The nanobody covered a largely hydrophobic surface of its target, a DUF1428 domain-containing protein, where helices, strands and a long loop brought together methionines and aromatic side chains, bordered by acidic residues. None of the binders was made or assayed, so all structures and effects on binding are predictions. Residues are numbered sequentially along each chain rather than by an antibody scheme.

Target sequence: MAKYVDGFVFVVPKDKIAQYKKMAEEGARVWMRYGALEYMECMGEDLVAKEMDGMKPLAFTEMAKAKPNETVWFSFIVYKSRKHRDEVNTKVMEEMNKQKEKYKDVSMPFDMERFAYGGFEVVVEG

Starting binder sequence: QVQLVETGGGLVQPGGSLRLSCTASGFTGNLLIATWYRQAPGKQRELVAVINAIALSINYTDSVRGRFTISRDNTKNMVYLQMNSLKPEDTAVYYCNVNGQGSWGQGTQVTVSS

A model of the two together, with the target as the first chain:
């Protein structure tokens, strides 16, 4: 069975990066505990798209509708298969249910209306 | 296509309680992200409450914190909003969303009036 990936694109205000990093560290710990193969939180760094010979490629900042004071994040979680992804996510949801007070009122330093999430099948692996 | 049906709204006096329900159909997988929004007449839609399992966060807009509780039942594909100590300013049409996907439902009207 092909590996599977959950992918995320979202924005974090520049003055909230440290706050988000702490949140991401907890996410990494939880997902890896329940068997994710990889957990990566990636902050955009080289995102300026250059116009070349009358062609202007779509930039990540445009896709994410990022404002000047925001950073774009591209994050992903890798699983053994689609089935494994659903199993891991179920266990994470169960932990969240068991520990509701731990996760209650945890500030999310990003705009949920610009938080993109989806599942991807790995078609080619190198 | 995911379809969302909100129920449980109604007319209630200040201080009362209501429990909203959201049924998600056409959805496969886990309800990792569940949100409630509301829209009062002439206002923009605003976020009320969110469970985001990906961010390991349960959070609320300040005006409802301590009064509203979002929850979900993944086995039934249901999302809930328990609303206590209702105030006239909570009057709005309430909408749910799951995983940031799909179209909006019709919503359910909540009216808080003496």
């Amino acid at each position: 069975m092909a590996k599977y990936v959950d992918g995320f694109v979202f924005v974090v205000p520049k003055d909230k990066i440290a706050q988000y990093k702490k949140m991401a560290e907890e996410g990494a710990r939880v997902w890896m505990r329940y068997g994710a193969l990889e957990y990566m939180e990636c902050m955009g760094e080289d995102l300026v798209a250059k116009e070349m010979d009358g062609m202007k490629p779509l930039a990540f900042t445009e896709m994410a509708k990022a404002k000047p004071n925001e950073t774009v994040w591209f994050s992903f979680i890798v699983y053994k298969s689609r089935k494994h992804r659903d199993e891991v996510n179920t266990k994470v949801m169960e932990e969240m249910n068991k520990q509701k007070e731990k996760y209650k009122d945890v500030s999310m330093p990003f705009d949920m209306e610009r938080f993109a999430y989806g599942g991807f099948e790995v078609v080619v692996e190198g | 296509q995911v379809q969302l049906v909100e129920t449980g709204g109604g007319l209630v006096q200040p201080g009362g309680s209501l429990r909203l329900s959201c049924t998600a159909s056409g959805f496969t997988g886990n309800l990792l992200i569940a949100t409630w929004y509301r829209q009062a007449p002439g206002k923009q839609r605003e976020l009320v409450a969110v469970i985001n399992a990906i961010a390991l966060s349960i959070n609320y807009t300040d005006s409802v914190r301590g009064r509203f509780t979002i929850s979900r039942d993944n086995t039934k594909n249901m999302v809930y909003l328990q609303m206590n100590s209702l105030k006239p300013e909570d009057t709005a049409v309430y909408y749910c969303n799951v995983n940031g996907q799909g179209s909006w439902g019709q919503g359910t009207q909540v009216t808080v009036s003496s």

CDR2 supplied much of the starting interface. Binder I54 lay against target F8, F115 and Y117, binder V50, N52, A55 and S57 gathered around target M108, and binder I58 formed backbone hydrogen bonds with target Y103 and D105. CDR1 met the target helix bearing N89 and M93. Each round tested mutations on the reference, the best design up to that point, which was initially the starting binder.

In round 1, A53F left the nanobody a much weaker predicted binder. A53, in CDR2, had only grazed target W31, V92, M93 and M96, and the variant could not be placed reliably on the target. The space beside those residues may have been too small for a phenyl ring.

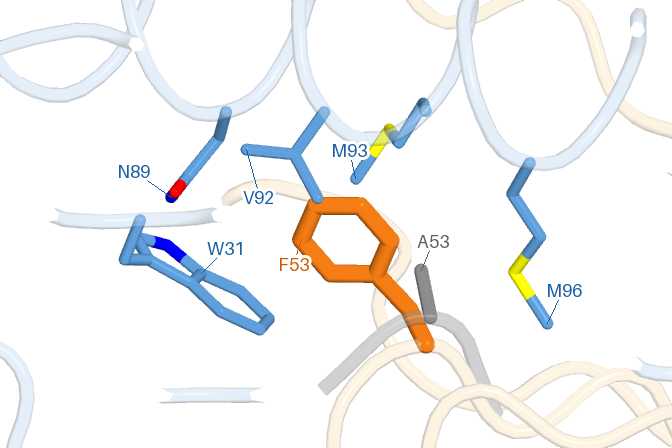
A53F is shown with target W31, N89, V92, M93 and M96, with the old side chain in gray, the new one in orange and target residues in blue. Throughout, dashed lines are the polar contacts of just the one model drawn; the text follows the consensus of the predictions, so the two can differ.

In round 2, predicted binding after N52I and I58L, both in CDR2, was reduced. I52 extended its packing from target M108 to F110 and M112, while L58 kept the existing contacts and added target K100. Among other shifts, binder N30 lost its hydrogen bond to target T90, and binder N30 and L32 both left target M93. A loosened CDR1 may have outweighed the added packing, but neither mutation could be blamed individually.

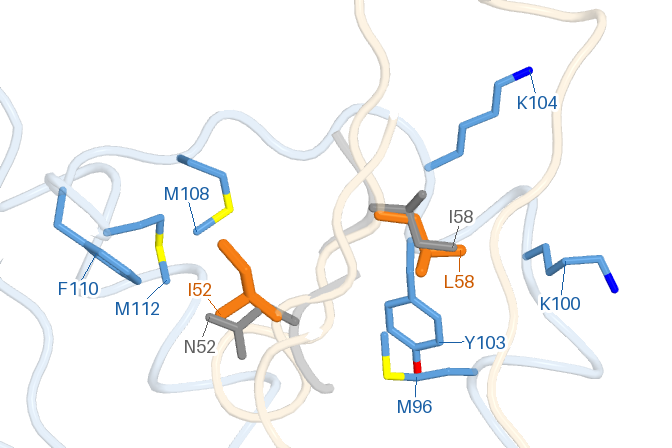
N52I and I58L are shown with target M96, K100, Y103, K104, M108, F110 and M112.

In round 3, N30D with L56W appeared to leave predicted affinity far lower, and no dependable pose emerged. In CDR1, N30 had hydrogen-bonded to target T90 and the backbone of D86; in CDR2, L56 had rested among target E26, V30, W31 and Y103. A negative charge near target D86 or an oversized indole could each have been responsible.

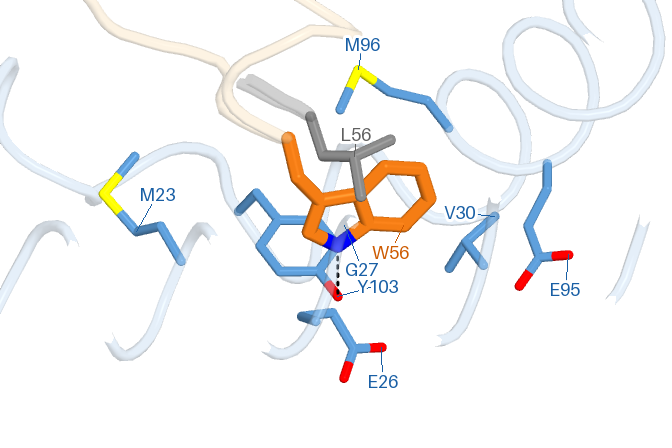
L56W is shown with target M23, E26, G27, V30, E95, M96 and Y103.

In round 4, variant G102S gave a loss of predicted affinity. This CDR3 position had no persistent contact with the target as either glycine or serine. Binder I58 picked up target K100 and framework Y37 lost target E113, but the contacts offered no direct explanation.

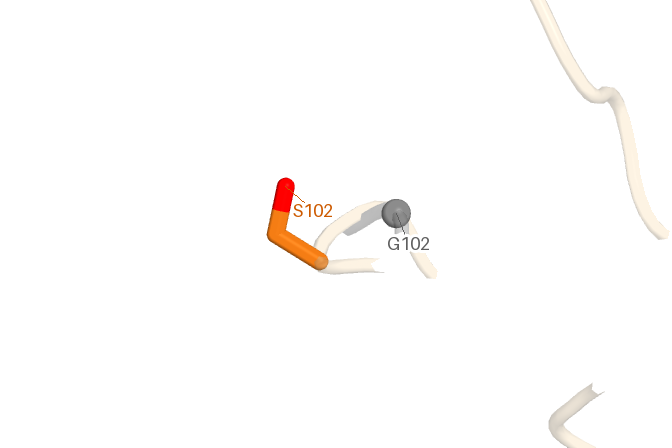
G102S is shown with no target residue near enough to draw.

In round 5, N30S was a predicted loss for binding. Serine still packed against target M93 but gave up the hydrogen bonds to target T90 and the D86 backbone, and binder Y37 again lost target E113. The shorter hydroxyl side chain probably could not span the partners that the amide had reached.

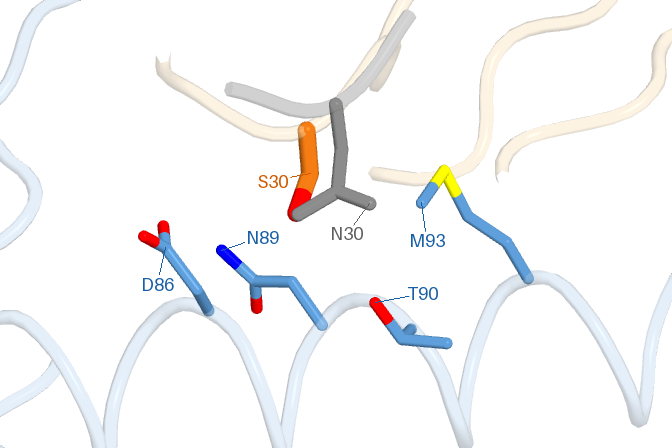
N30S is shown with target D86, N89, T90 and M93.

In round 6, L31F was predicted to disfavor complex formation. Leucine and phenylalanine alike only brushed target M93 from this CDR1 position, so the ring added no packing. Binder T28 gained a backbone hydrogen bond to target R82 while binder Y37 lost target E113, leaving the cause unclear.

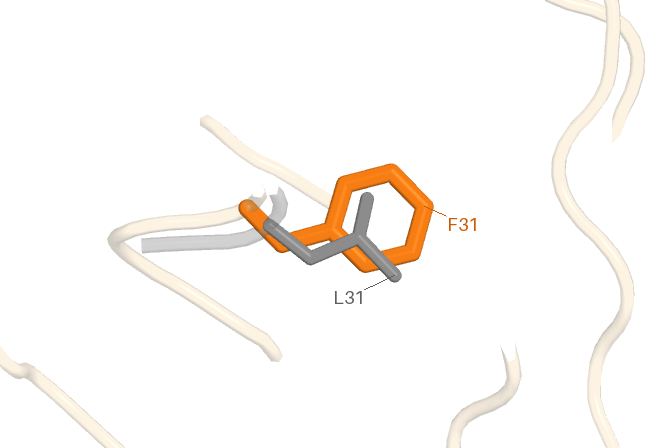
L31F is shown with no target residue within drawing range.

In round 7, I51S left a weaker binder in the prediction. This CDR2 position made only marginal contact with target M96 before and after, although framework R72 lost its packing on target M93. Isoleucine here commonly packs into the nanobody's own fold, so a small polar replacement may have left the loop less well supported.

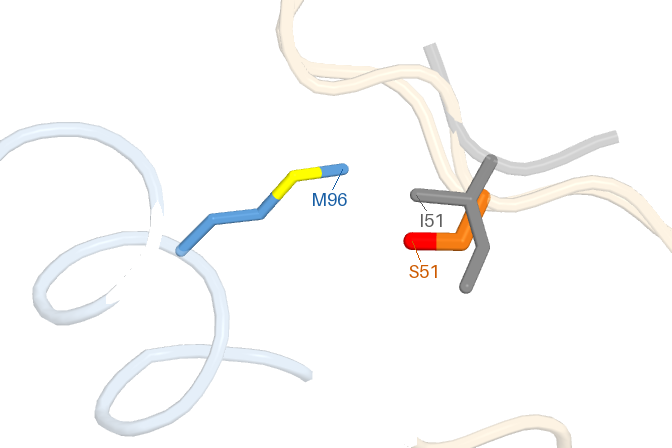
I51S is shown with target M96.

In round 8, predicted binding after S57A was improved. Alanine gave up the serine's hydrogen bond to the backbone of target V106 but still packed against target V106 and M108, and neighboring binder I58 gained a backbone-to-backbone hydrogen bond with V106. Removing the hydroxyl may have let CDR2 pair more fully with the target loop. The variant became the reference.

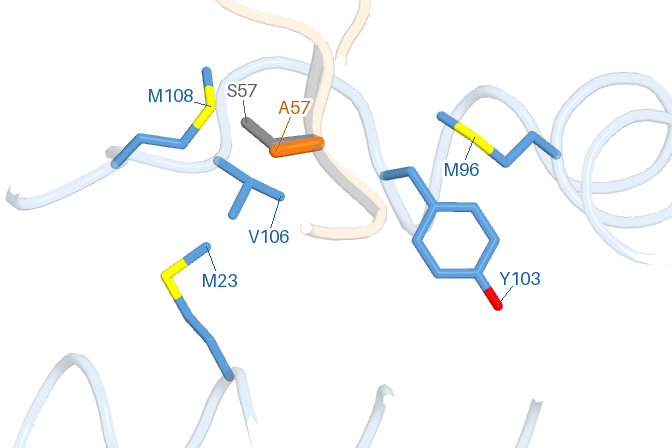
S57A is shown with target M23, M96, Y103, V106 and M108.

In round 9, N52F seemed to leave affinity much lower in the model. N52 had packed against target M108, whereas the phenylalanine variant found no convincing placement. The surrounding target residues were hydrophobic, which suggested a problem of size or loop shape more than of polarity.

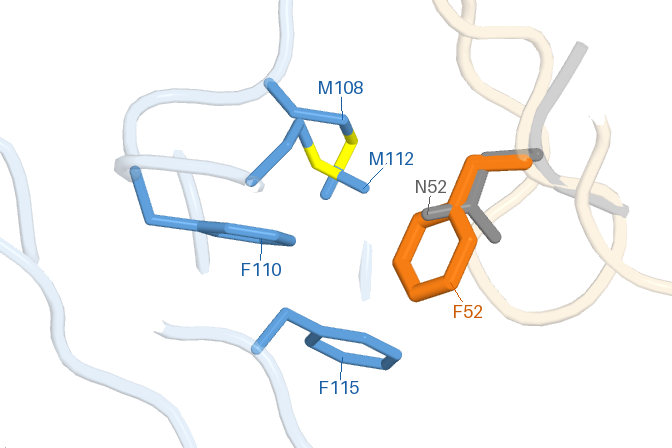
N52F is shown with target M108, F110, M112 and F115.

In round 10, variant L32V produced a gain in predicted affinity. Leucine at this CDR1 position had touched target N89, M93 and Y117, while valine retained only N89. The contacts did not account for the gain, though a shorter side chain may have been easier to accommodate. L32V joined S57A in the reference.

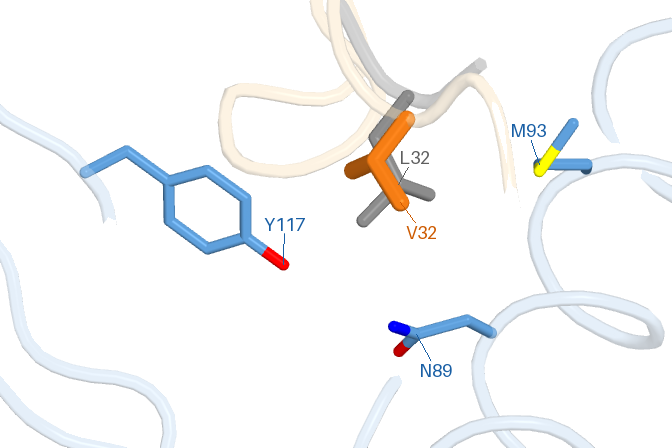
L32V is shown with target N89, M93 and Y117.

In round 11, I54F with G100N was a predicted gain for binding. In CDR2, F54 kept the isoleucine's contacts with target F8, W31 and Y117, gave up F115 and reached D6 and I77. In CDR3, where glycine had made no lasting contact, N100 hydrogen-bonded to the backbone of target M112 and F115. A ring in an aromatic pocket and an amide beside accessible backbone were both plausible contributors, and their effects were not separated. Both mutations were carried forward.

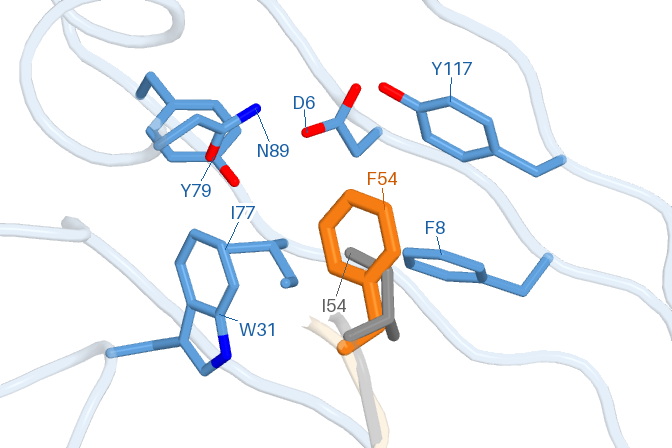
I54F is shown with target D6, F8, W31, I77, Y79, N89 and Y117.

In round 12, A34V with G102S was expected to leave complex formation about unaffected. Neither position, in CDR1 and CDR3 respectively, engaged the target consistently before or after. Binder F54 exchanged target D6, W31 and Y117 for F10, Y39 and E41 without evident benefit. The earlier penalty of G102S was not apparent in this setting, and the reference was retained.

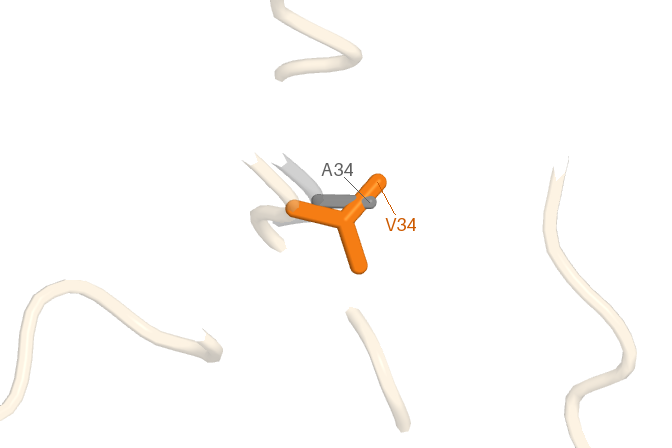
A34V is shown with no target residue close enough to include.

In round 13, N99M left the nanobody a far weaker binder in the computation. N99, in CDR3, had packed against target Y117, and the methionine variant had no trustworthy pose. Although methionine often suits aromatic neighbors, its length or the loss of the amide may have disturbed the loop next to binder N100.

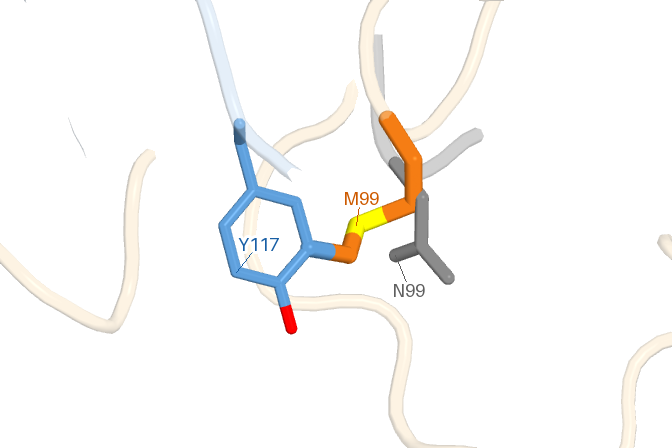
N99M is shown with target Y117.

In round 14, predicted binding after A53F, now on the updated reference, was sharply reduced. This time a pose was obtained, with F53 pressed against target W31, N89, V92, M93 and M96, where alanine had made only glancing contacts. However, binder V32 lost target N89, binder A55 lost target F110, and binder L56 lost target M96. The ring apparently fitted only by displacing its neighbors, consistent with round 1.

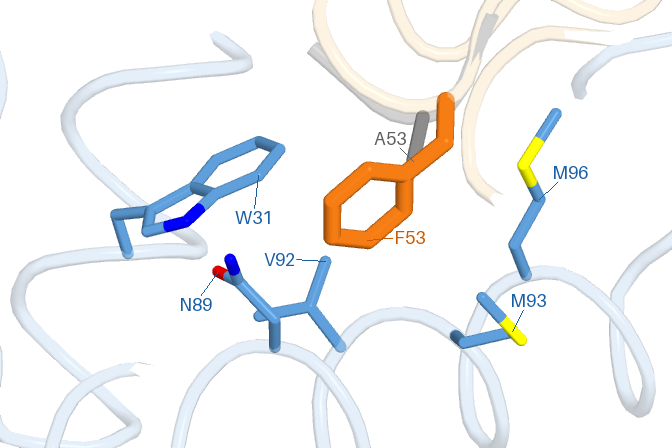
A53F is shown among target W31, N89, V92, M93 and M96.

In round 15, N52F appeared to leave predicted affinity far below that of the reference. F52 traded target M108 for F8, M112 and F115, while binder A55 lost target M108 and F110 and binder F54 lost target D6. The new aromatic packing seemed to come at the expense of the fit of the rest of CDR2.

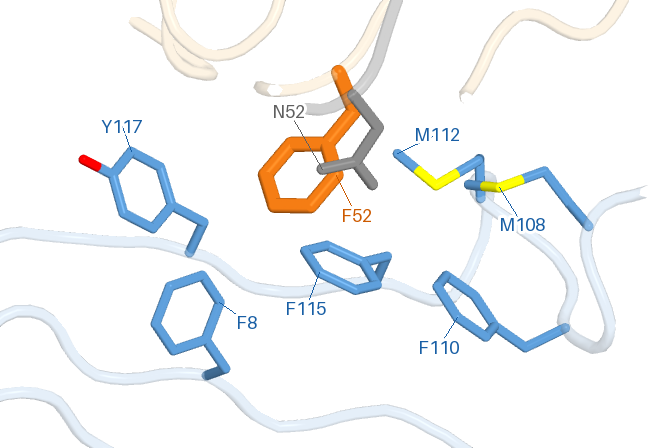
N52F is shown with target F8, M108, F110, M112, F115 and Y117.

In round 16, variant A34V gave approximate parity in predicted affinity. Neither alanine nor valine held a contact with the target, and the rest of the interface was unchanged. The position evidently tolerated the extra bulk, but the mutation was not kept.

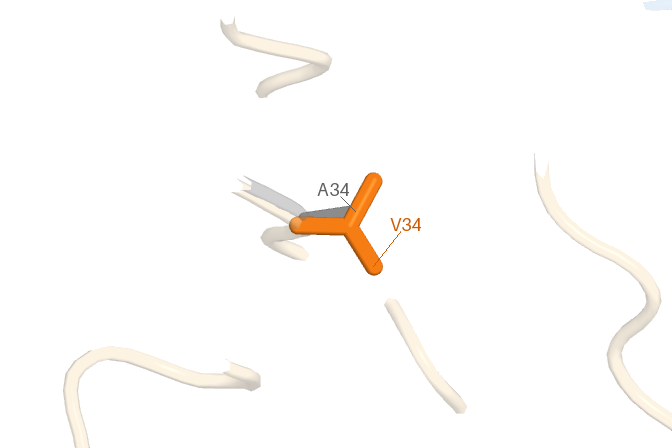
A34V is shown alone, with no target residue nearby to draw.

In round 17, N52F with A53F was a large predicted loss for binding. The small residues that had lain against target M108 and beside target M93 and M96 were replaced by adjacent rings, and no reliable complex resulted. Each mutation had been unfavorable alone, and neither compensated for the other.

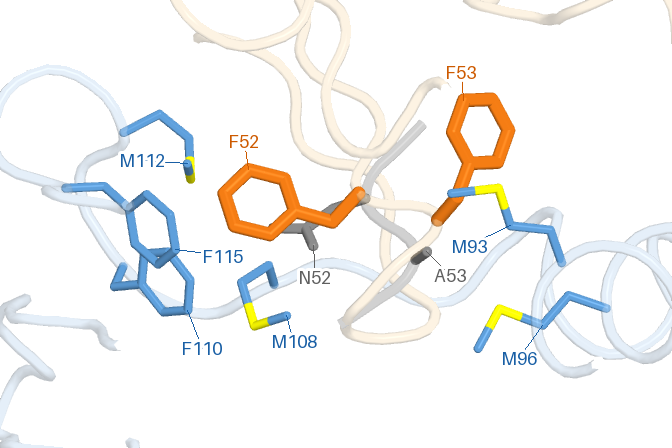
N52F and A53F are shown with target M93, M96, M108, F110, M112 and F115.

In round 18, L31D with N100D was predicted to disfavor complex formation strongly, and the pose was uncertain. L31 had scarcely reached target M93, whereas N100 had bonded to the backbone of target M112 and F115. Aspartate lacks the amide's hydrogen-bond donor and may have been repelled by target E113, but a contribution from L31D could not be excluded.

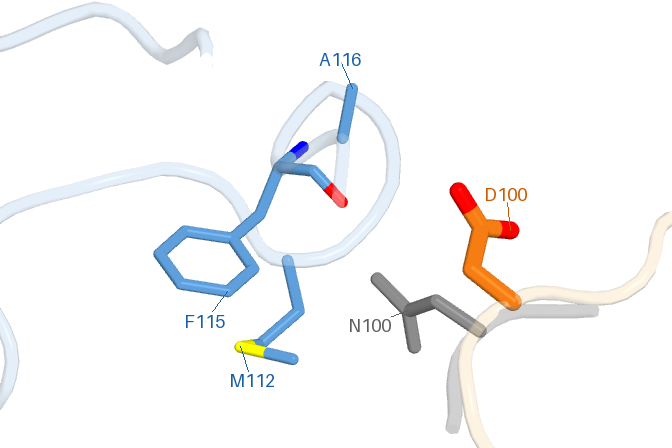
N100D is shown with target M112, F115 and A116, with the variant laid onto the reference pose.

In round 19, A34V with N52F left a weaker predicted binder. Position 34 remained out of steady contact, while F52 kept target M108 and added F110, M112 and F115. Binder I58 lost its backbone hydrogen bond with target V106, and binder Y37 lost target E113. The penalty was milder than for N52F alone, but the ring again appeared to unsettle contacts elsewhere.

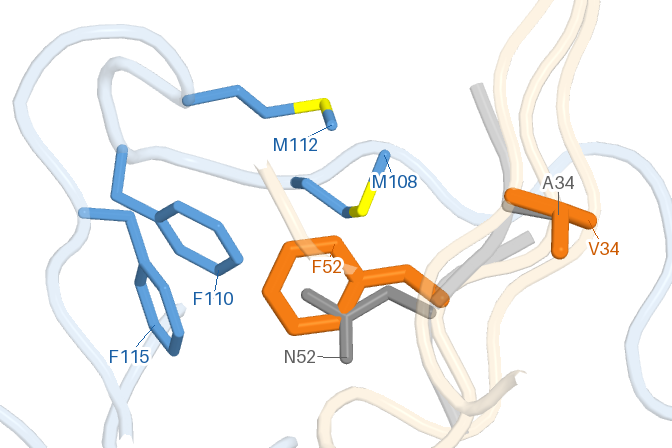
A34V and N52F are shown with target M108, F110, M112 and F115.

The best design overall was the reference established in round 11, carrying L32V, I54F, S57A and G100N. It was predicted to bind far better than the starting nanobody, with a confidently modelled interface. In that model binder V32 touched target M93 and Y117 as well as N89, so the contacts lost in round 10 were not permanently out of reach.

Final binder sequence: QVQLVETGGGLVQPGGSLRLSCTASGFTGNLVIATWYRQAPGKQRELVAVINAFALAINYTDSVRGRFTISRDNTKNMVYLQMNSLKPEDTAVYYCNVNNQGSWGQGTQVTVSS

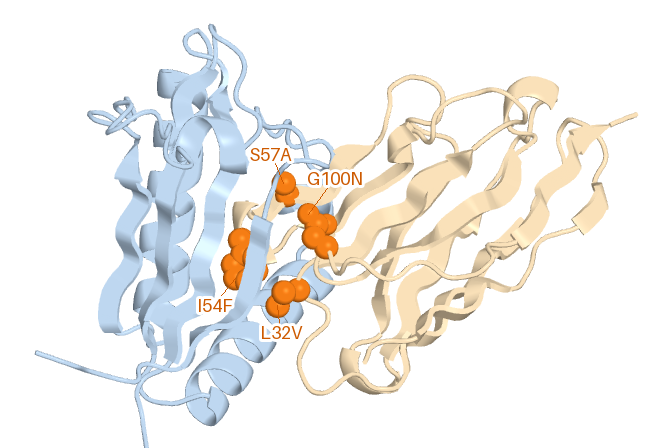
The whole final complex is shown with the target in pale blue, the binder in pale orange and the side chains that differ from the start as orange spheres.

The predictions favored a binder anchored by a compact CDR2. Phenylalanine at binder position 54 occupied the pocket around target F8, W31, I77 and Y117, although it was only tested together with G100N. Around it, the preferred residues were asparagine at 52, alanine at 53 and isoleucine at 51, with binder A55 and L56 providing further hydrophobic packing. Alanine at 57 accompanied fuller backbone pairing of binder I58 with target Y103, D105 and V106. On the flanks, the favored design had valine at 32 and amides at 30, 99 and 100, facing target D86 and T90, Y117, and the M112 and F115 backbone, respectively. Framework R45 and R65 formed salt bridges with target E113 and D105 but were never varied.

The predictions argued against phenylalanine at binder positions 31, 52 and 53, serine at 30 and 51, and methionine at 99. Aspartate at 30, 31 or 100 and tryptophan at 56 were also suspect, though each was tested only in a pair. Despite the hydrophobic surface, added bulk was generally disfavored when it cost neighboring residues their packing or hydrogen bonds.